# Shaping an antibody interface against an HPr domain

The target is an HPr domain-containing protein from an unclassified Geomicrobium, possibly just one domain of it: MREAQIITIQLDENQTIFELSHCLSRYKSEVFVKKRVGGALYDVNLKSVLGLINLQLKNDDVVTVYAVGHDSREAVEAAVDFLS

The starting binder is an antibody Fv: VH: DVQLQESGPSLVKPSQTLSLTCSVTGDSITSRGWSWIRKFPGNRLEYMGFVFNAGVQFYNPSLKSRISITRDTSKNQYYLDLNSVTTEDTATYYCANLLPYYWGQGTLVTVSA VL: DIVLTQSPATLSVTPGNSVSLSCRASQSVGNILHWYQQKSHESPRLLIKYADERLSGIPSRFSGSGSGTDFTLSINSVETEDFGMYFCQQDLNATVTFGGGTKLEIK

Backbone model:
């Protein structure tokens, strides 16, 4: 029901945030990324395009991708494939 | 820390282009996404659109071909252009960051003949 | 488009009492629902993101709950500084819409 992976962000410069959000819309699980910035931990729903862009993911960022729901393993795998 | 300030005309005639500037201090405009939001008389809010970089932007479908949001990184400013305005575009216009934590003070633009 | 319906339109309360504000979405938005406060002559202020995550500096008397289509903003022991407009907003994928607002006013 809950799956998590720690990854290093590697985004293709041609990828769009809309493609990630669209890709994840087929999964019923809520999918999140956690990013530590200084002493603060940010936790953003990946189906939120505004939240995802606002998180300011950069290549070489180390983040946790996790999902909660019935299809959480598949959802995490899809998100990780897009982000790494 | 981050501050936003709208500037531009307070009165625009119908059929003209409404052009506004947002000046950003306390952060580089290249590090975030930036949006325009307006509040109509009667307190209805509308998210107009955003720009993140040259290849990533979004416009509210209701504004579709009338809206353009652009930026000038050398001035640390971003802009709203809304074409072919009518009196229904009378609103207070806010600049803001993307999921907006930071808002400008807002500027009232009246569209009147 | 995803329509957010806020109720009631106006809520009158005596300071010290608790209130709940409702936001209903026309289709499921998961937890992608945010709450804003706007006092007279001020810009909106984000209070709660993702249904229940209170922003730093927002008093603990504010809390959010709900998921899917039904969301609630609760204010325990309303203070005089809390009067004003409250808006919900969703941003599922690239669709961004606001609710019509609830005016919180002194009884």
């Amino acid at each position: 029901m809950r799956e998590a992976q720690i990854i290093t962000i590697q985004l293709d410069e041609n990828q769009t945030i809309f493609e990630l959000s669209h890709c994840l819309s087929r999964y019923k699980s809520e999918v999140f990324v956690k990013k530590r910035v200084g002493g603060a931990l940010y936790d953003v729903n990946l189906k939120s395009v505004l939240g995802l862009i606002n998180l300011q993911l950069k290549n070489d960022d180390v983040v946790t991708v996790y999902a909660v729901g019935h299809d959480s393993r598949e959802a995490v795998e899809a998100a990780v494939d897009f982000l790494s | 820390d981050v501050q936003l300030q709208e500037s531009g005309p307070s009165l625009v005639k119908p059929s003209q282009t409404l052009s506004l500037t947002c000046s950003v201090t306390g952060d580089s405009i290249t590090s975030r996404g930036w949006s325009w939001i307006r509040k109509f008389p009667g307190n209805r809010l509308e998210y107009m659109g955003f720009v993140f970089n040259a290849g990533v932007q979004f416009y509210n479908p209701s504004l579709k071909s009338r809206i353009s949001i652009t930026r000038d990184t050398s001035k640390n400013q971003y802009y709203l252009d809304l074409n072919s305005v009518t009196t229904e575009d009378t609103a207070t216009y806010y600049c803001a960051n993307l999921l907006p934590y930071y808002w400008g003070q807002g500027t009232l633009v009246t569209v009147s003949a | 488009d995803i329509v957010l319906t806020q109720s009631p339109a106006t809520l009158s309360v005596t300071p010290g009492n608790s209130v709940s504000l409702s936001c209903r979405a026309s289709q499921s938005v998961g937890n992608i629902l945010h709450w804003y406060q706007q006092k007279s002559h001020e810009s909106p202020r984000l209070l709660i993101k993702y249904a229940d995550e209170r922003l730093s500096g927002i008093p603990s008397r504010f809390s959010g709950s709900g998921s899917g289509t039904d969301f609630t903003l609760s204010i325990n022991s309303v203070e005089t500084e809390d009067f004003g407009m409250y808006f919900c907003q969703q941003d599922l994928n690239a669709t961004v819409t606001f609710g019509g607002g609830t005016k919180l006013e002194i009884k």

The site combines helical residues of the target (Phe18, Ser21, Leu50, Ile53), a strand carrying Asp43 to Asn45, and loop residues Lys47, Ser48 and Gln56. The heavy chain mainly faces Phe18, Leu50 and Ile53, while the light chain runs from Asn45 to Leu50 and reaches Ser21. Residues are numbered sequentially along each chain, not by an antibody scheme.

All structures and binding effects here come from prediction, not measurement. Each step alters the working design, meaning the best one so far, and is compared with it.

## The light-chain rim and CDR-H3

Step 1. Would light-chain L92A, in CDR-L3, make a stronger or a weaker candidate?

Prediction: Neither; it seems equivalent. Leu92 rests against the target's Lys47, which alanine only grazes. Meanwhile, light-chain Asp91 gains a hydrogen bond to the target's Val49 backbone and light-chain Asn93 meets its Ser25, perhaps compensating. The working design keeps leucine.

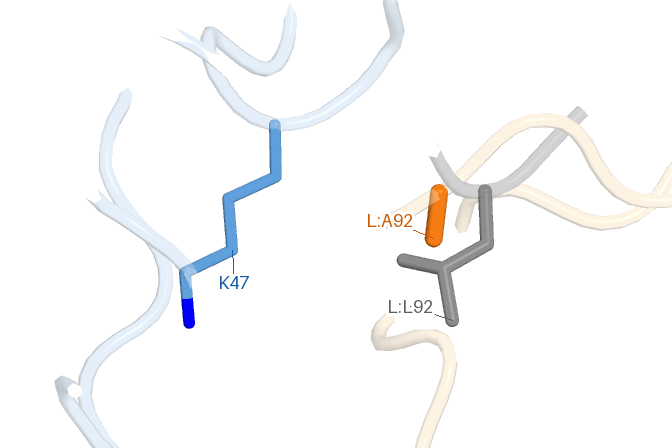
Light-chain L92A beside target Lys47, with the old side chain gray, the new one orange and target residues blue. Each close-up shows one of several predicted models, with close polar atoms joined by dashes; the description keeps to bonds found in a majority of the models.

Step 2. Should we worry that light-chain N31W, E53Q and L92V might wreck binding?

Prediction: Yes, binding is expected to worsen sharply, and no reliable complex emerges. Asn31, in CDR-L1, hydrogen-bonds to the target's Asn45, a role bulky tryptophan may fill poorly. But Glu53, near target Asp43, and Leu92, on target Lys47, change too, so the cause is unresolved. All three changes are dropped.

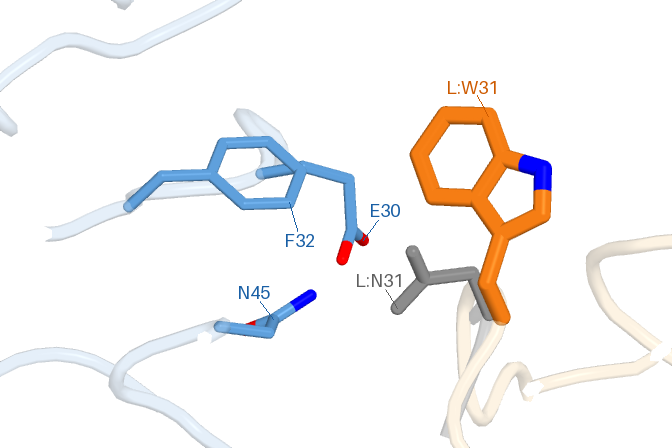
Light-chain N31W with target Glu30, Phe32 and Asn45.

Step 3. True or false: heavy-chain L98V, in CDR-H3, would outperform the working design.

Prediction: True, it should bind better. Leucine contacts the target's Leu50 and Ile53, whereas valine keeps only Ile53. Losing a contact does not explain a gain, though a compact hydrophobic side chain may sit more easily against this helix. Val98 joins the working design.

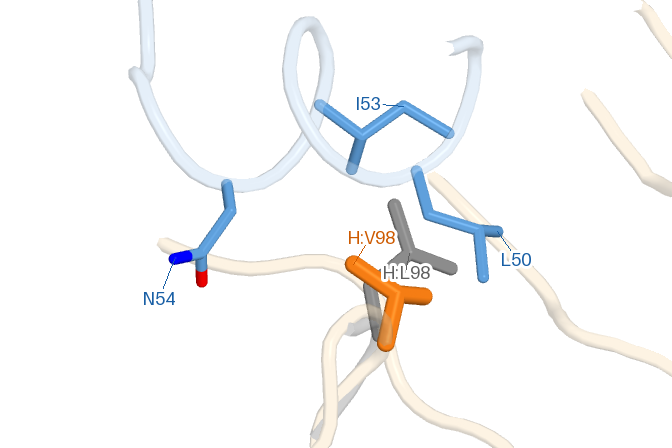
Heavy-chain L98V with target Leu50, Ile53 and Asn54.

Step 4. Does light-chain G30V, in CDR-L1, strengthen or weaken the candidate?

Prediction: It seems to weaken it. Glycine only skims the target's Glu30, while valine presses against it. A greasy group is a poor partner for a carboxylate, and the loop may also need glycine's flexibility. Gly30 stays.

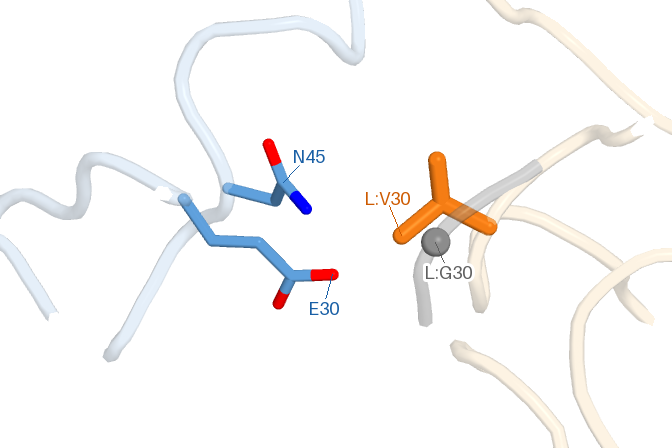
Light-chain G30V with target Glu30 and Asn45.

## CDR-L3 and the target's Lys47 to Leu50 stretch

Step 5. Is there reason to fear for binding with light-chain Q89M and N93V?

Prediction: Yes, modelled binding falls steeply. Methionine, like glutamine, hardly reaches the target's Leu50. Asn93 hydrogen-bonds to target Ser21 and pairs backbone to backbone with target Lys47; valine loses both bonds and merely brushes target Val49. Light-chain Leu92 and Ala94 also leave the target's Lys47 and Phe18, despite new contacts elsewhere. A displaced loop is a plausible cause, though neither change is tested alone. Both are discarded.

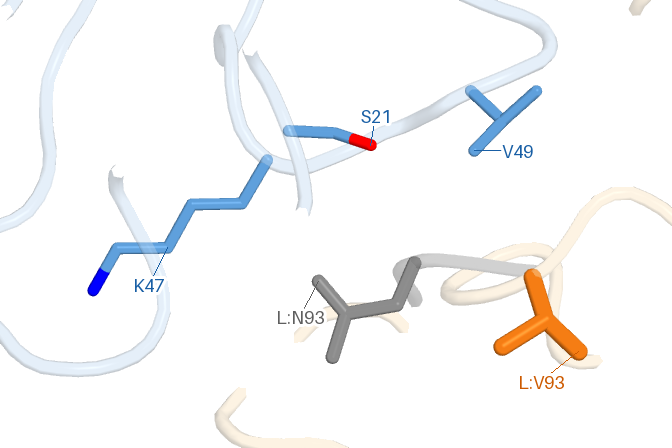
Light-chain N93V with target Ser21, Lys47 and Val49.

Step 6. True or false: light-chain D91S would beat the working design.

Prediction: False, it should fall far short, and its placement on the target becomes uncertain. Asp91 hydrogen-bonds to the target's Ser48 and Leu50 backbone and nestles against both residues. A carboxylate suits the exposed backbone NH groups at the start of a helix, and serine is probably too short to substitute. Asp91 is retained.

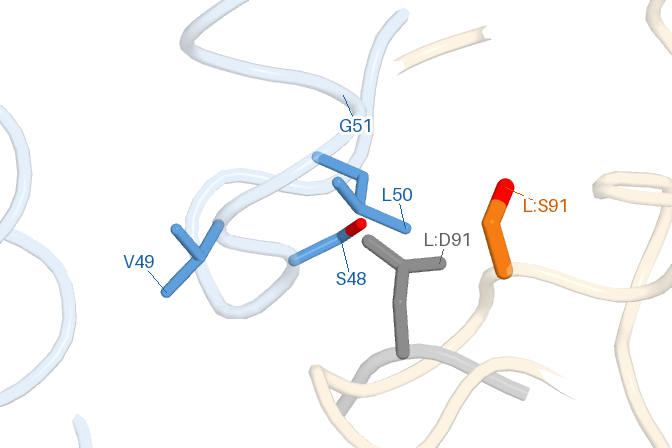
Light-chain D91S with target Ser48, Val49, Leu50 and Gly51.

## The heavy-chain loops and their light-chain partners

Step 7. Would heavy-chain F50I, in CDR-H2, be stronger or weaker?

Prediction: Neither; the two look comparable. Phenylalanine spans the target's Phe18, Leu50 and Ile53, while isoleucine reaches only Ile53. Light-chain Ala94 also loses target Phe18, but light-chain Asp91 adds hydrogen bonds to the target's Val49 backbone, which may offset the losses. The working design keeps Phe50.

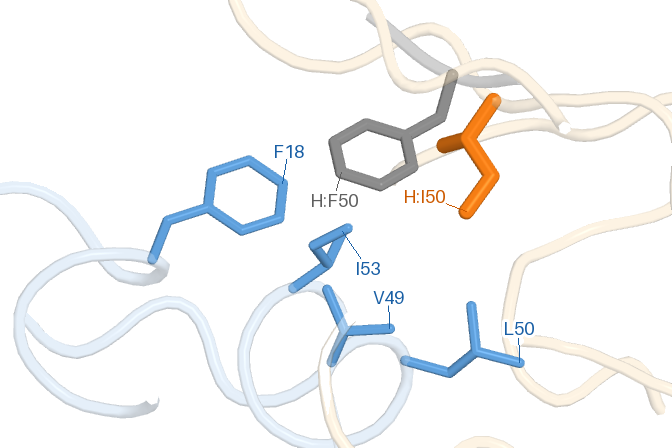
Heavy-chain F50I with target Phe18, Val49, Leu50 and Ile53.

Step 8. Should heavy-chain F52W with light-chain D91V and N93Y worry us?

Prediction: Yes, expected binding is far worse, with no trustworthy arrangement of the complex. Valine cannot reproduce Asp91's side-chain hydrogen bonds, which could be explanation enough given step 6. The larger rings replacing Phe52, on target Ile53, and Asn93, by target Ser21, cannot be judged separately. Nothing carries forward.

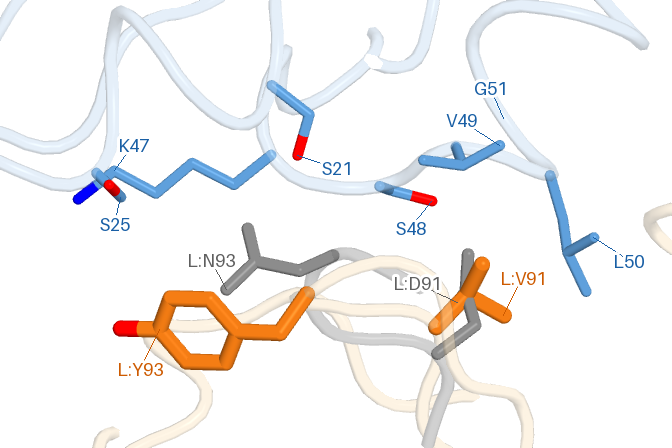
Light-chain D91V and N93Y laid onto the earlier design's pose, with target Ser21, Lys47, Ser48 and Leu50.

Step 9. True or false: heavy-chain Q57K, in CDR-H2, would improve on the working design.

Prediction: False, they should tie. Glutamine and lysine both lie at the fringe of the target's Phe18, so the new charge has no evident partner. The backbone hydrogen bond from heavy-chain Ser31 to target Gln56 disappears without apparent net cost. Gln57 remains.

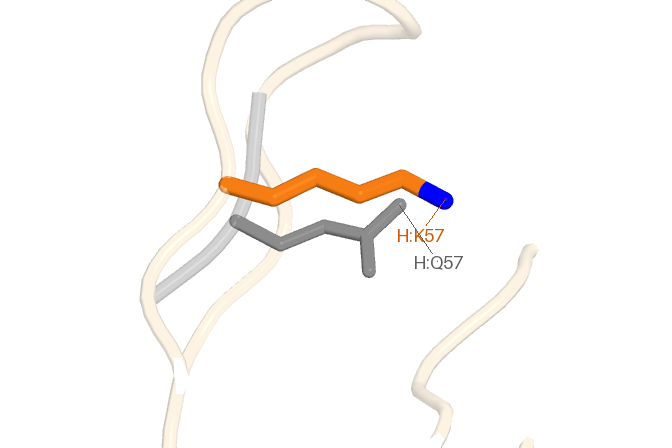
Heavy-chain Q57K, with no target residue close enough to be drawn.

Step 10. Do heavy-chain F52I and V98M make a stronger or a weaker candidate?

Prediction: Weaker, it seems. Isoleucine preserves Phe52's contact with the target's Ile53, and methionine reaches target Leu50 as well as Ile53. The contacts do not explain the decline, although a long side chain at 98 faring worse would agree with step 3. Neither change is kept.

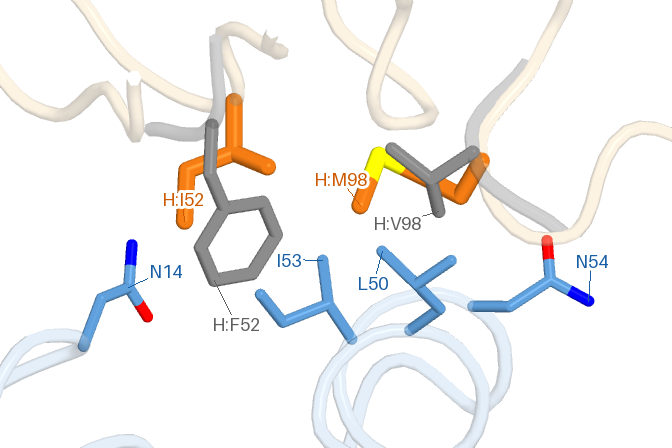
Heavy-chain V98M and F52I with target Leu50, Ile53 and Asn54.

Step 11. Might light-chain I32T, D91N and V96F endanger binding?

Prediction: Yes, it is modelled as much poorer, and the binder finds no dependable position. Ile32, in CDR-L1, lies across the target's Asn45, Lys47 and Ser48, and threonine offers less nonpolar surface. Phenylalanine might crowd target Leu50, which Val96 touches. Asparagine keeps Asp91's shape but lacks its charge. Any of these could contribute, and all are set aside.

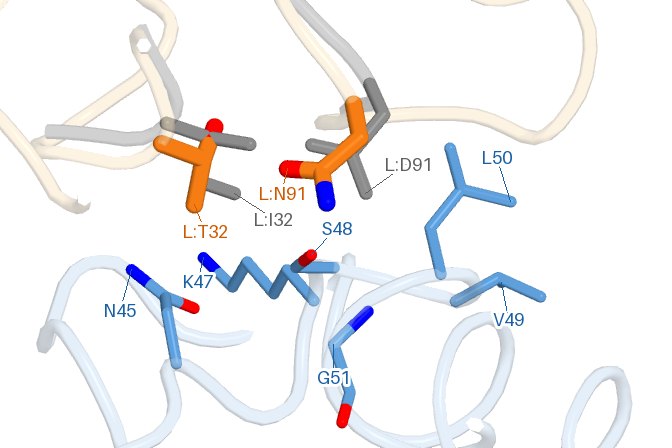
Light-chain D91N and I32T laid onto the earlier design's pose, with target Asn45, Lys47, Ser48 and Leu50.

Step 12. True or false: heavy-chain S31R with light-chain I32R would outdo the working design.

Prediction: False, it should do far worse, and the complex cannot be modelled with confidence. Ser31, in CDR-H1, bonds to the target's Gln56 through its backbone, so arginine offers no obvious benefit there. Replacing Ile32 puts a long, positive side chain near target Lys47, which may bring crowding and repulsion. The effects cannot be separated, and both changes are dropped.

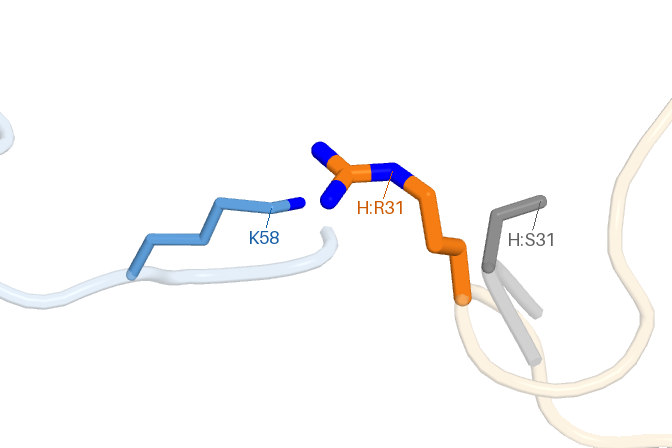
Heavy-chain S31R laid onto the earlier design's pose, with target Lys58.

Step 13. Would heavy-chain F52H and V98L with light-chain I32V be stronger or weaker?

Prediction: Much weaker, it seems. Histidine still meets the target's Ile53 but is more polar than phenylalanine. Leucine adds target Leu50 and Asn54 to the Ile53 contact, yet reverses the favorable change of step 3. Valine at light-chain 32 holds target Asn45 and Ser48 but loses Lys47. The costs may accumulate, and the working design stands.

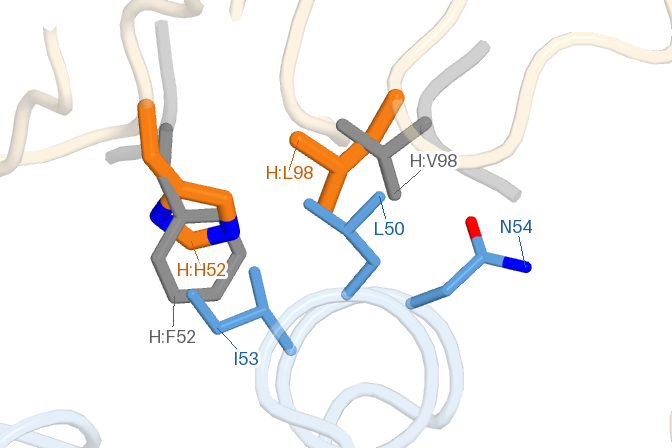
Heavy-chain V98L and F52H with target Leu50, Ile53 and Asn54.

## CDR-L3 along the target's helices

Step 14. Should we be concerned that light-chain N93L and V96I might spoil binding?

Prediction: No, they should enhance it. Leucine gives up Asn93's hydrogen bond to the target's Ser21 but lies against its Ser21, Ser25 and Lys47. Unlike the valine of step 5, it preserves the backbone pairing with Lys47, suggesting that this pairing matters more than a polar side chain. Isoleucine at 96 maintains contact with target Leu50 and adds a little hydrophobic bulk. The credit cannot be divided, and both join the working design.

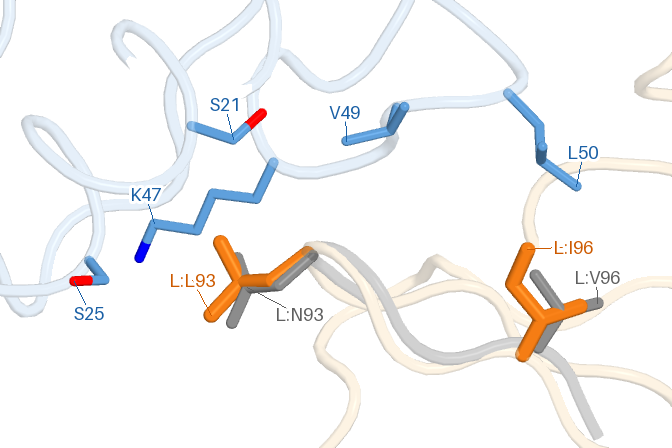
Light-chain N93L and V96I with target Ser21, Ser25, Lys47 and Leu50.

Step 15. True or false: light-chain D91S and A94L would surpass the working design.

Prediction: False, they should trail it badly, with no convincing bound structure. Ala94 touches the target's Phe18, a reasonable neighbor for leucine if there is room. However, D91S alone had the same result in step 6, so little can be learned about position 94. Neither change is adopted.

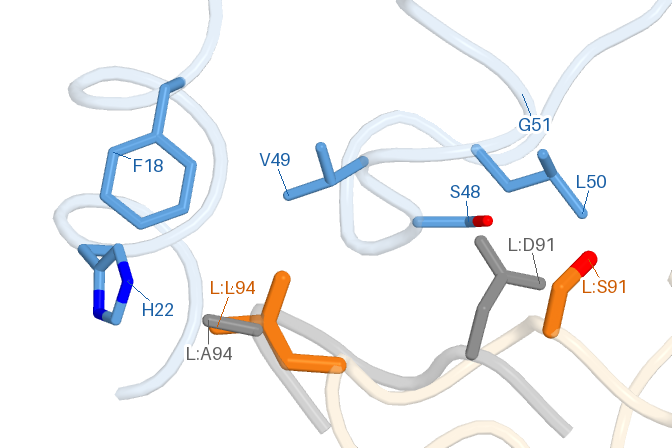
Light-chain D91S and A94L with target Phe18, His22, Ser48 and Leu50.

Step 16. Are light-chain I32N, D91W and L93Y likely to give a stronger or a weaker candidate?

Prediction: Far weaker, it seems, and the binding geometry is unresolved. All three positions border the target's Lys47 and Ser48 loop. Asparagine makes position 32 polar, tyrosine enlarges 93, and tryptophan puts a bulky ring where Asp91 accepts hydrogen bonds. Losing the aspartate is a likely contributor, though it is not isolated here. All three are rejected.

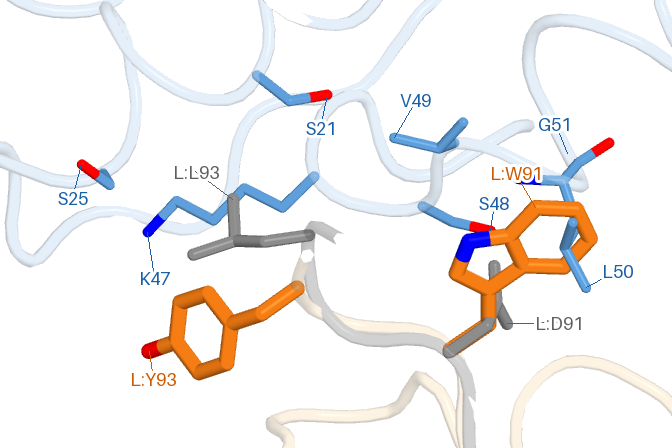
Light-chain D91W and L93Y laid onto the earlier design's pose, with target Ser21, Lys47, Ser48 and Leu50.

## CDR-L2, CDR-L3 and the target's strand

Step 17. Is binding at risk from light-chain Y50F, Q89F and L92Y?

Prediction: No, it is expected to improve. In CDR-L2, phenylalanine loses Tyr50's hydrogen bond to the target's Ser48 but still lies against its Asn45 and Ser48, and now Val44. Phe89 makes firm contact with target Leu50, which glutamine scarcely reached, and heavy-chain Val98 meets that leucine too. Tyr92 maintains the contact with target Lys47. Fuller nonpolar coverage may explain the gain, though no single change can claim it. All three enter the working design.

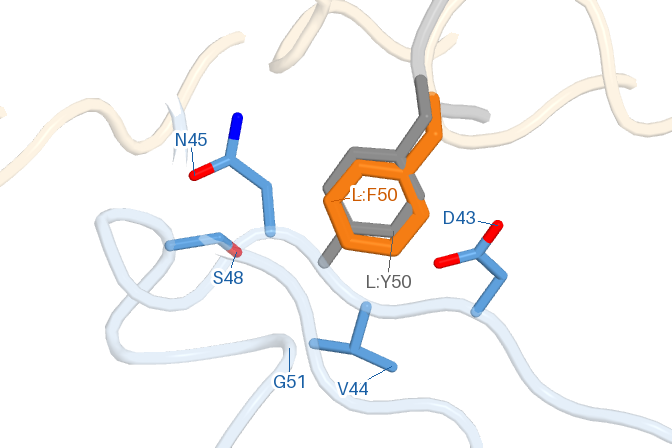
Light-chain Y50F with target Asp43, Val44, Asn45 and Ser48.

Step 18. True or false: light-chain E53Q, in CDR-L2, would outperform the working design.

Prediction: True, it should bind better. Glutamate only grazes the target's Asp43, a like charge. Glutamine is neutral and hydrogen-bonds to the Asp43 backbone. The new bond and reduced repulsion probably outweigh the loss of a hydrogen bond between light-chain Asp91 and the target's Val49 backbone. Gln53 is kept, showing how a useful change can hide in an unfavorable group, as in step 2.

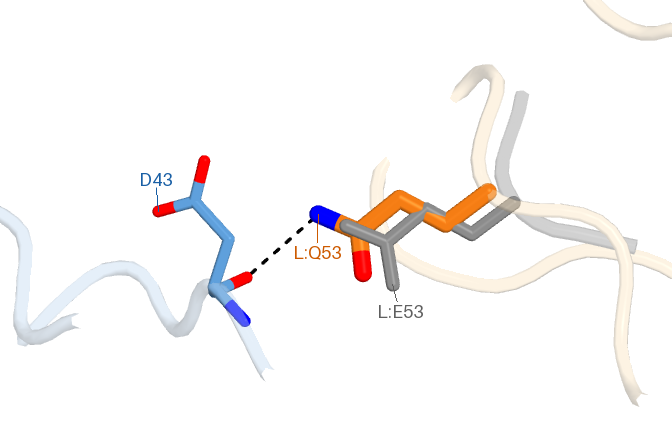
Light-chain E53Q with target Asp43.

## The whole interface

The best design overall carries heavy-chain L98V and light-chain Y50F, E53Q, Q89F, L92Y, N93L and V96I. It is predicted to bind far better than the starting antibody, with a confidently modelled interface.

Its sequence is: VH: DVQLQESGPSLVKPSQTLSLTCSVTGDSITSRGWSWIRKFPGNRLEYMGFVFNAGVQFYNPSLKSRISITRDTSKNQYYLDLNSVTTEDTATYYCANVLPYYWGQGTLVTVSA VL: DIVLTQSPATLSVTPGNSVSLSCRASQSVGNILHWYQQKSHESPRLLIKFADQRLSGIPSRFSGSGSGTDFTLSINSVETEDFGMYFCFQDYLATITFGGGTKLEIK

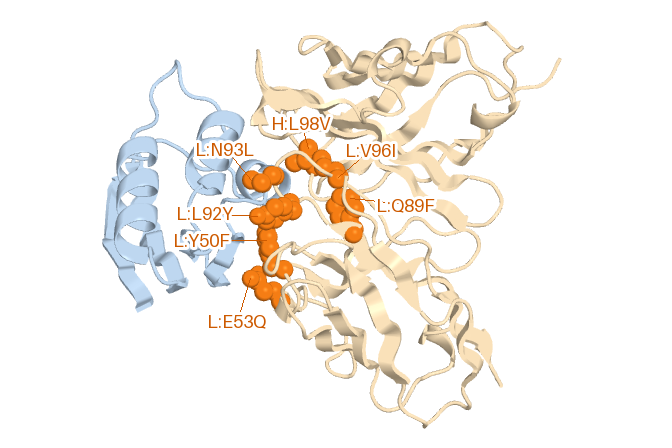
The whole final complex, with the target pale blue, the binder pale orange and side chains that differ from the start as orange spheres.

## What this target wants from a binder

The predictions favor a polar anchor surrounded by well-fitted hydrophobic side chains. The anchor is light-chain Asp91, bonded to the target's Ser48 and Leu50 backbone. Every variant replacing it loses a reliable complex, although only serine is tested alone.

Around the target's Leu50 and Ile53, the favored design has heavy-chain Tyr47, Phe50, Phe52, Val98 and Leu99, plus light-chain Phe89 and Ile96. Compact valine is preferred to leucine at heavy-chain 98, while heavy-chain 50 tolerates isoleucine.

From the target's Asp43 to Lys47, the models favor neutral, hydrogen-bonding amides at light-chain 31 and 53, isoleucine at 32 and phenylalanine at 50. Leucine suits light-chain 93, where its backbone still pairs with target Lys47. Light-chain 92 and heavy-chain 57 appear more forgiving.

The predictions argue against replacing light-chain Asp91, putting valine at light-chain 30 beside target Glu30, or leaving an acid facing target Asp43. On evidence from combined changes only, they also discourage replacing light-chain Ile32 or heavy-chain Phe52, and disturbing the CDR-L3 backbone.